Interviewer: The target is a short-chain dehydrogenase: MVARGEGAFIVTASAAGLLNIVETAPYGVTKHAAVAYAEWLRIGYGRRGVRVSCLCPQGVATAMTAGGAGSAEVDGMLTPAQVAGDVVAALRDETFLILPHPEVLEYLRGKTANYDRWLGGMQKLYSKQVLGQ

The starting minibinder is: NDDELLKILLKDQEINRAIIKQINPNAPDPEPIYYQLSVGPDGFTIYPEVYLTKDLKGRDVIIISFFARPV

All structures and effects on binding here are computational predictions rather than measurements.

With F66L+V71N, does the binder become less sticky toward the target?

Designer: No, it is predicted to be about equally sticky, so the starting design remains the parent sequence, the one we build on. The binder's F66, in strand 3, rests against target A33, A34 and Y37. The smaller leucine keeps the alanines but loses Y37 and a backbone hydrogen bond to target K31, while binder I46 leaves target T30. Loop position 71 has no lasting target contact either way.

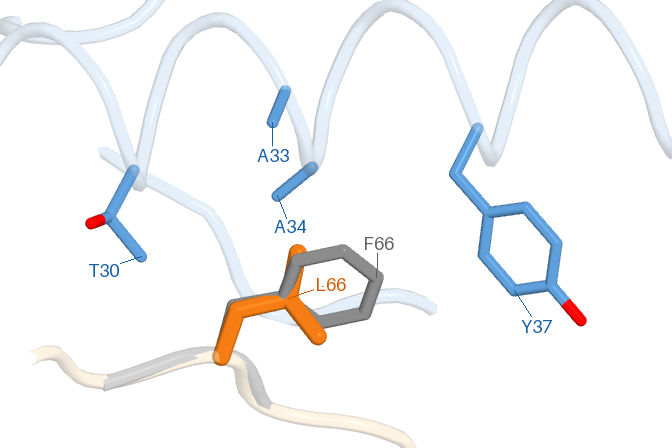
F66L near target T30, A33, A34 and Y37, with the old side chain gray, the new one orange and target residues blue. In every panel, a dashed line is a polar contact in that particular model; the text follows the consensus of the predictions, so the two can differ.

Interviewer: How would you describe the impact of L10Y+K11R on binding?

Designer: Negligible in the predictions, so neither change stays. In helix 1, Y10 lies against target M64 as leucine does. R11 keeps target V60, reaches T62, and hydrogen-bonds to Y27 and the backbone of A13 and Q58. It also brings its positive charge near target K31, which may offset those gains.

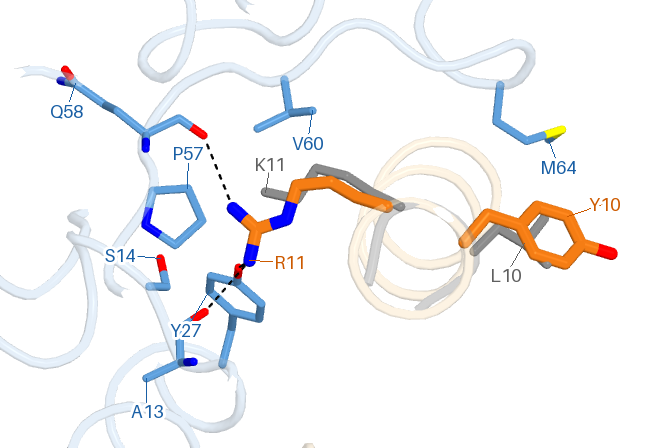
L10Y+K11R among target A13, Y27, Q58, V60 and M64.

Interviewer: What's the verdict on I23L+Q36P?

Designer: Neutral. Predicted binding is essentially unchanged, and the parent sequence stands. In helix 1, I23 sits against target L91, whereas the differently branched leucine only grazes V88 and L91. Position 36, in strand 1, has no stable target contact. Elsewhere, binder V61 gains target I10 and binder F66 loses target A33.

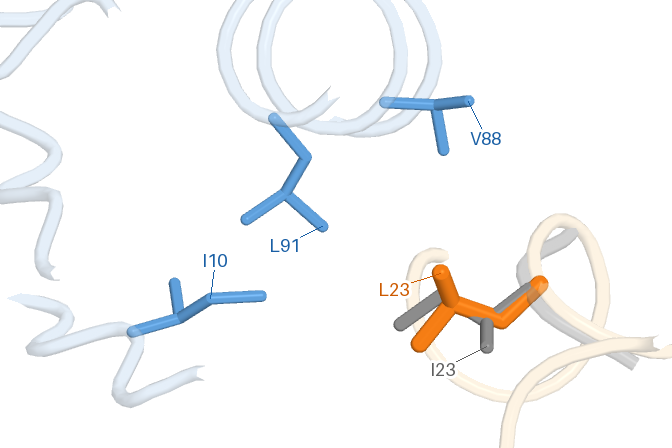
I23L beside target I10, V88 and L91.

Interviewer: Predict the direction in which I63V+S65T shifts affinity for the target.

Designer: Neither direction; computed affinity stays about level, so the mutant is set aside. Both changes are in strand 3. Valine, though smaller than isoleucine, still meets target I10. T65 hydrogen-bonds to target T12, which serine only brushes, yet the pair brings no clear benefit.

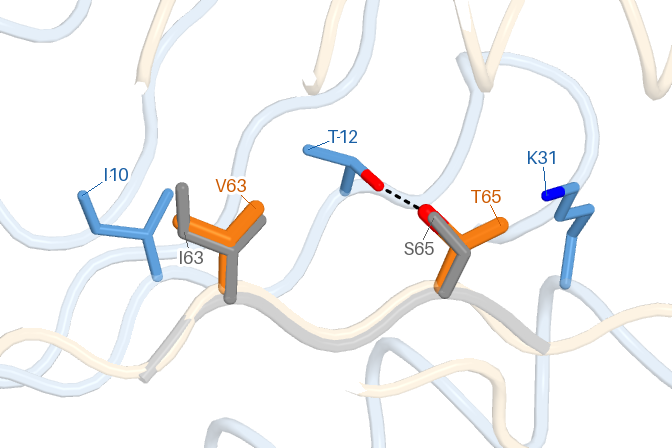
I63V+S65T with target I10, T12 and K31.

Interviewer: Does K7I+I8F+V61L make the binder less sticky?

Designer: No, it is modelled as about equally sticky, and we keep the parent sequence. In helix 1, I7 largely gives up lysine's contact with target M64, while F8 stays on target Y27. In strand 3, the longer L61 settles against target I10. Binder D60 gains a hydrogen bond to the backbone of target M1, but binder I23 loses target L91, so gains and losses may cancel.

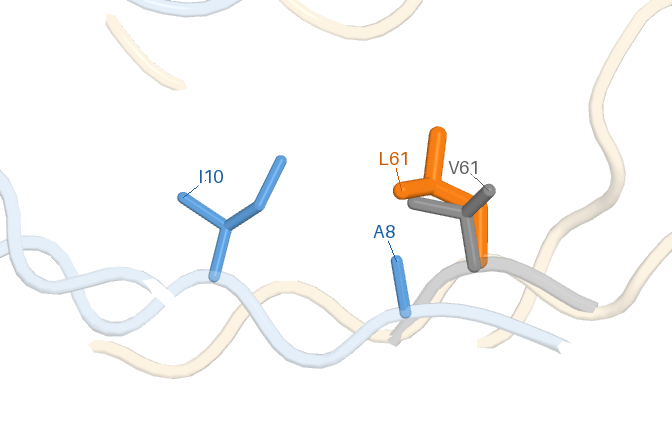
V61L next to target A8 and I10.

Interviewer: What impact does E14R+I19Y have on binding?

Designer: A negligible one is expected, so neither helix 1 change is kept. Y19 retains isoleucine's contacts with target A84 and V87, extends to I10 and L55, and hydrogen-bonds to T12. However, R14 leaves target T62 and only skims P80, and binder Q22 loses its hydrogen bond to the backbone of target G85. A bigger footprint at one position need not improve the whole.

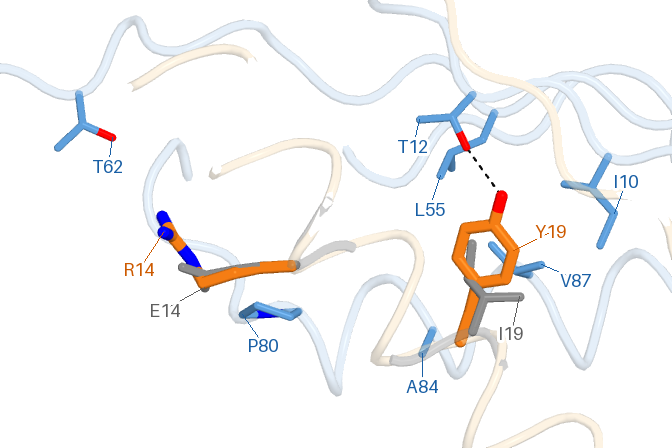
E14R+I19Y amid target I10, T12, L55, T62, P80, A84 and V87.

Interviewer: And the verdict on E14P+D60N+I64Q?

Designer: Neutral, with similar predicted binding, so the parent sequence holds. In the helix, P14 trades target T62 for P80. In strand 3, the uncharged N60 loses a salt bridge with target R4 and contact with M1, and the polar Q64 loses target F9. Their backbone hydrogen bonds to target A8, I10 and T12 survive, which may explain the tolerance.

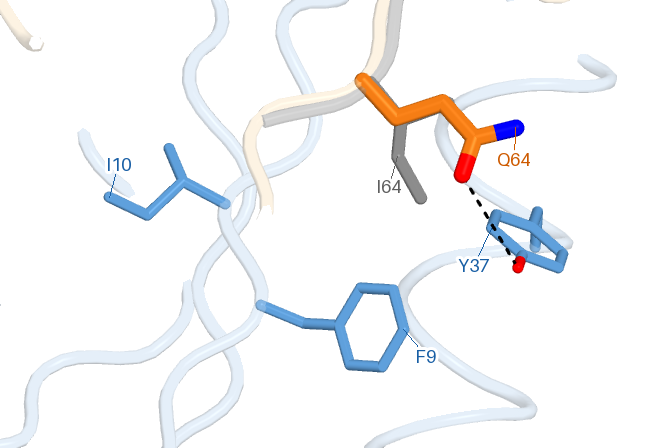
I64Q near target F9, I10 and Y37.

Interviewer: Which way does I62M+F66W shift affinity?

Designer: Neither way appreciably, by prediction, and the mutant is dropped. In strand 3, M62 loses target M1 but keeps F9 and the backbone pairing with A8 and I10. W66 still covers target A33, A34 and Y37, and adds T30, hydrogen-bonding to its backbone while the bond to K31 disappears. Binder I46 loses target T30, so the larger ring may just redistribute contacts.

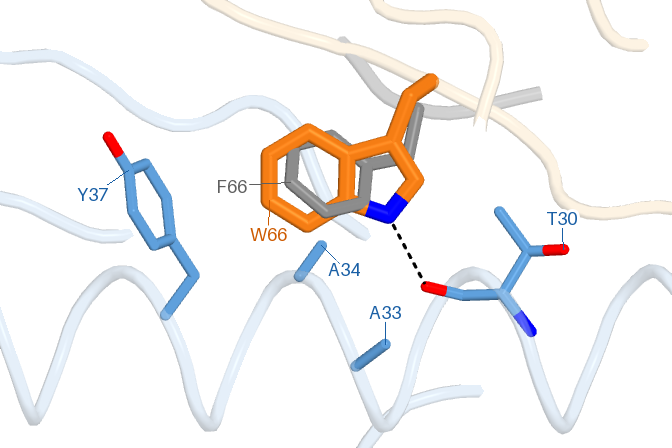
F66W against target T30, A33, A34 and Y37.

Interviewer: With E4L+S65T, does the binder become less sticky?

Designer: No, it is predicted to become stickier, and this mutant is the new parent sequence. In helix 1, L4 lightly touches target E23 and T24, where glutamate has no steady contact. T65 turns serine's faint contact with target T12 into a hydrogen bond, and the backbone of binder I64 gains a bond to that same threonine. This may secure the strand, but S65T is neutral alongside I63V, so neither change gets sole credit.

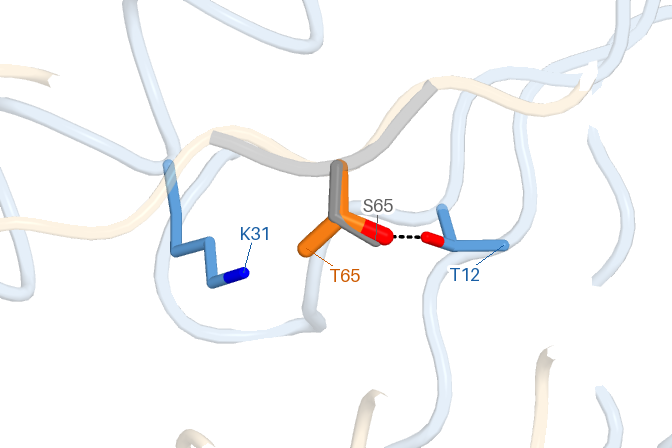
S65T beside target T12 and K31.

Interviewer: How would you describe the impact of I8K+K11E+Y51W?

Designer: Positive for predicted binding, and all three are carried forward. In helix 1, K8 lies against target Y27 as isoleucine does, plausibly using its long hydrocarbon stem. E11 loses lysine's contact with target V60, and position 51 in strand 2 has no regular partner before or after. Binder A68 picks up target T30. These contacts don't readily explain the gain.

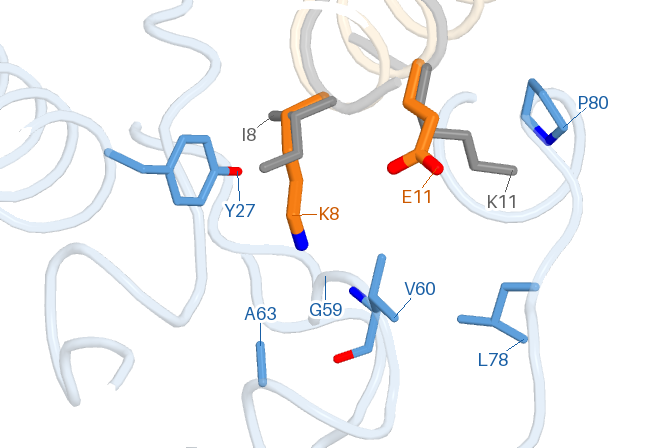
I8K+K11E with target residues including Y27 and V60.

Interviewer: What's the verdict on Q22D+G40A+P41E?

Designer: Unfavourable, with weaker predicted binding, so the parent sequence stays. In helix 1, Q22 hydrogen-bonds to the backbone of target A81 and G85 and leans on A84. The shorter, charged aspartate loses all that and meets target V88 instead. This is a plausible cause, although the loop changes at 40 and 41 could matter even without steady target contacts.

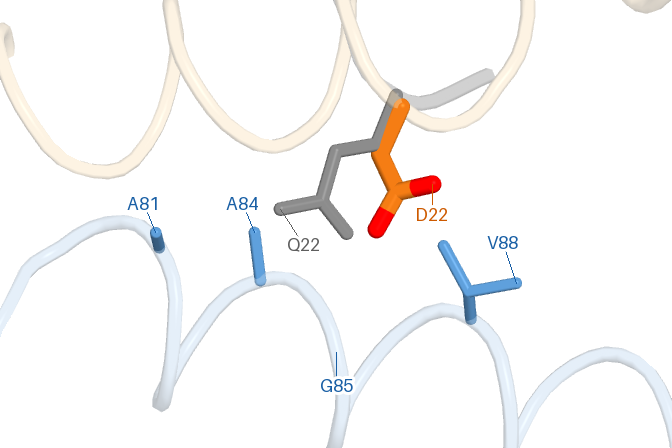
Q22D near target A81, A84, G85 and V88.

Interviewer: Predict the direction in which F44Y+P48M shifts affinity.

Designer: Upward; computed affinity rises, and both strand 2 changes join the parent sequence. Y44 keeps phenylalanine's contact with target P26 but loses V29, position 48 has no steady contact either way, and binder I46 and A68 both loosen from target T30. The contacts don't account for the improvement. Replacing proline restores a backbone NH and might help the strand, but that is conjecture.

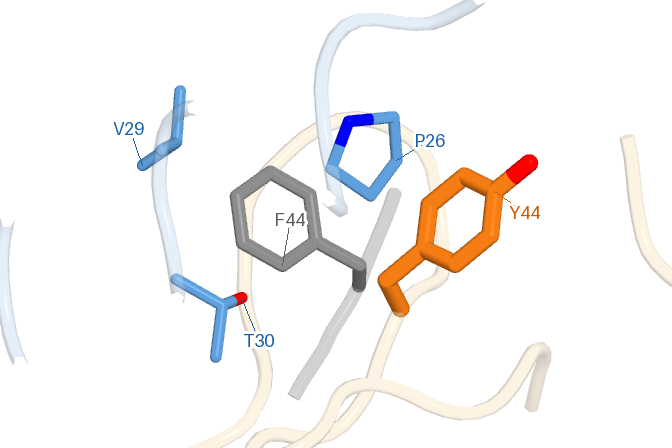
F44Y beside target P26, V29 and T30.

Interviewer: Is the binder less sticky with G40A+D42P+I46M?

Designer: No, it is modelled as stickier, so this becomes the parent sequence. In strand 2, the longer, flexible M46 settles onto target T30, which isoleucine now only grazes. Loop positions 40 and 42 still make no lasting contact, but P41 between them now meets target P26 and V29, and binder M48 reaches target Y37. Alanine and proline may stiffen the loop helpfully, though the contributions can't be separated.

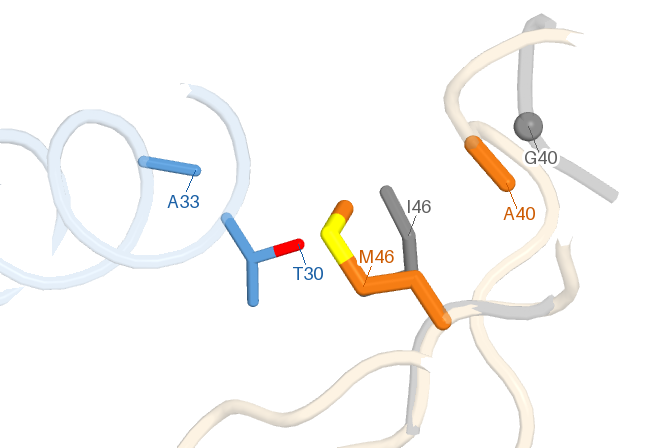
G40A and I46M with target T30 and A33.

Interviewer: How does S38G+F66P affect binding?

Designer: Negligibly, the predictions say, so neither is adopted. Loop position 38 has no stable target contact in either form. In strand 3, P66 gives up target A33 and Y37 but keeps A34 and the backbone hydrogen bond to K31, presumably through its carbonyl, since proline lacks an NH. Binder T65 nestles against target T12, while binder D60 loses its hydrogen bond to target M1.

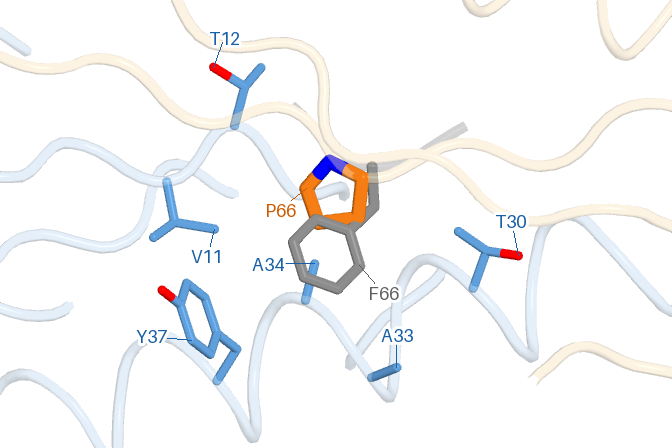
F66P near target T12, A33, A34 and Y37.

Interviewer: Your verdict on A18S+R59L?

Designer: Neutral. Expected binding hardly moves, and the parent sequence is retained. In helix 1, the small serine sits on target P80 as alanine does. In strand 3, L59 removes a positive charge near target R51 and contacts E6. Any relief may be offset, because binder D55 loses its salt bridge with target R51, and binder D60 its hydrogen bond to target M1.

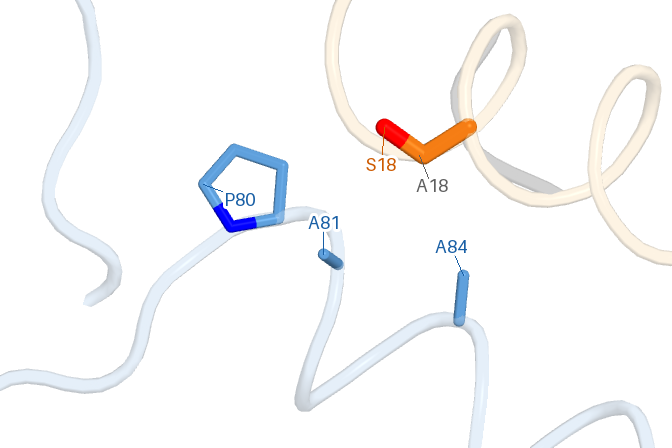
A18S next to target P80, A81 and A84.

Interviewer: In which direction does I23L+F66P move affinity?

Designer: Neither; predicted affinity is about the same, so the parent sequence stands. In the helix, L23 swaps target L91 for V88. P66 again sheds target A33 and Y37 while keeping A34 and K31, with the same shifts at binder T65 and D60. Together with the leucine and tryptophan mutants, this suggests that position 66 tolerates very different side-chain sizes.

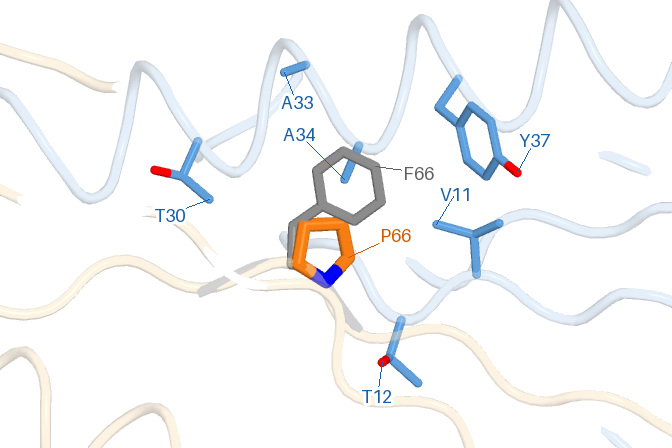
F66P among target V11, T12, T30, A33, A34 and Y37.

Interviewer: Which design comes out best overall?

Designer: The one carrying E4L+I8K+K11E+G40A+D42P+F44Y+I46M+P48M+Y51W+S65T. It is predicted to bind far better than the start, with a confidently modelled interface. Its sequence is: NDDLLLKKLLEDQEINRAIIKQINPNAPDPEPIYYQLSVAPPGYTMYMEVWLTKDLKGRDVIIITFFARPV

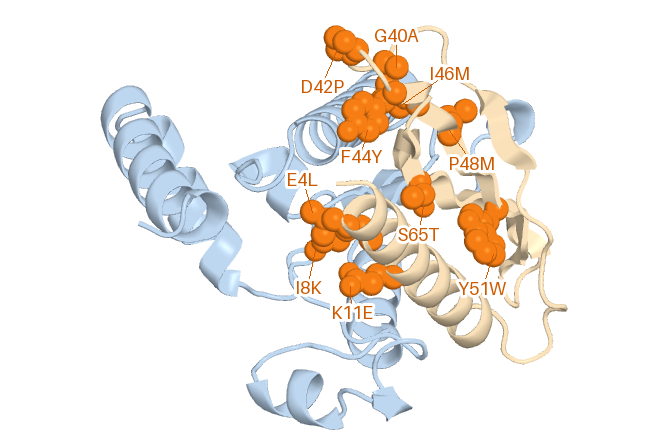
The final complex, with the target pale blue, the binder pale orange and side chains that differ from the start as orange spheres.

Interviewer: So what does this target want from a binder?

Designer: The predictions favor a strand whose backbone, at binder positions 60, 62 and 64, pairs with target A8, I10 and T12, with a threonine at 65 hydrogen-bonding to T12. In the helix, nonpolar I15, I19 and I23 cover target V60, P80, V83, A84, V87 and L91. Polar groups complete that face: binder D12 pairs with target K31, N16 bonds to target T12, and Q22 reaches the backbone of target A81 and G85.

They also favor nonpolar or aromatic side chains at binder 41, 44, 46 and 48, over target P26, V29, T30 and Y37, though every gain comes from combined changes. The thing to avoid is a short acid at 22 together with G40A+P41E. Extra bulk at 19 or 66, or an arginine at 11 near target K31, brings no predicted advantage in the combinations tried.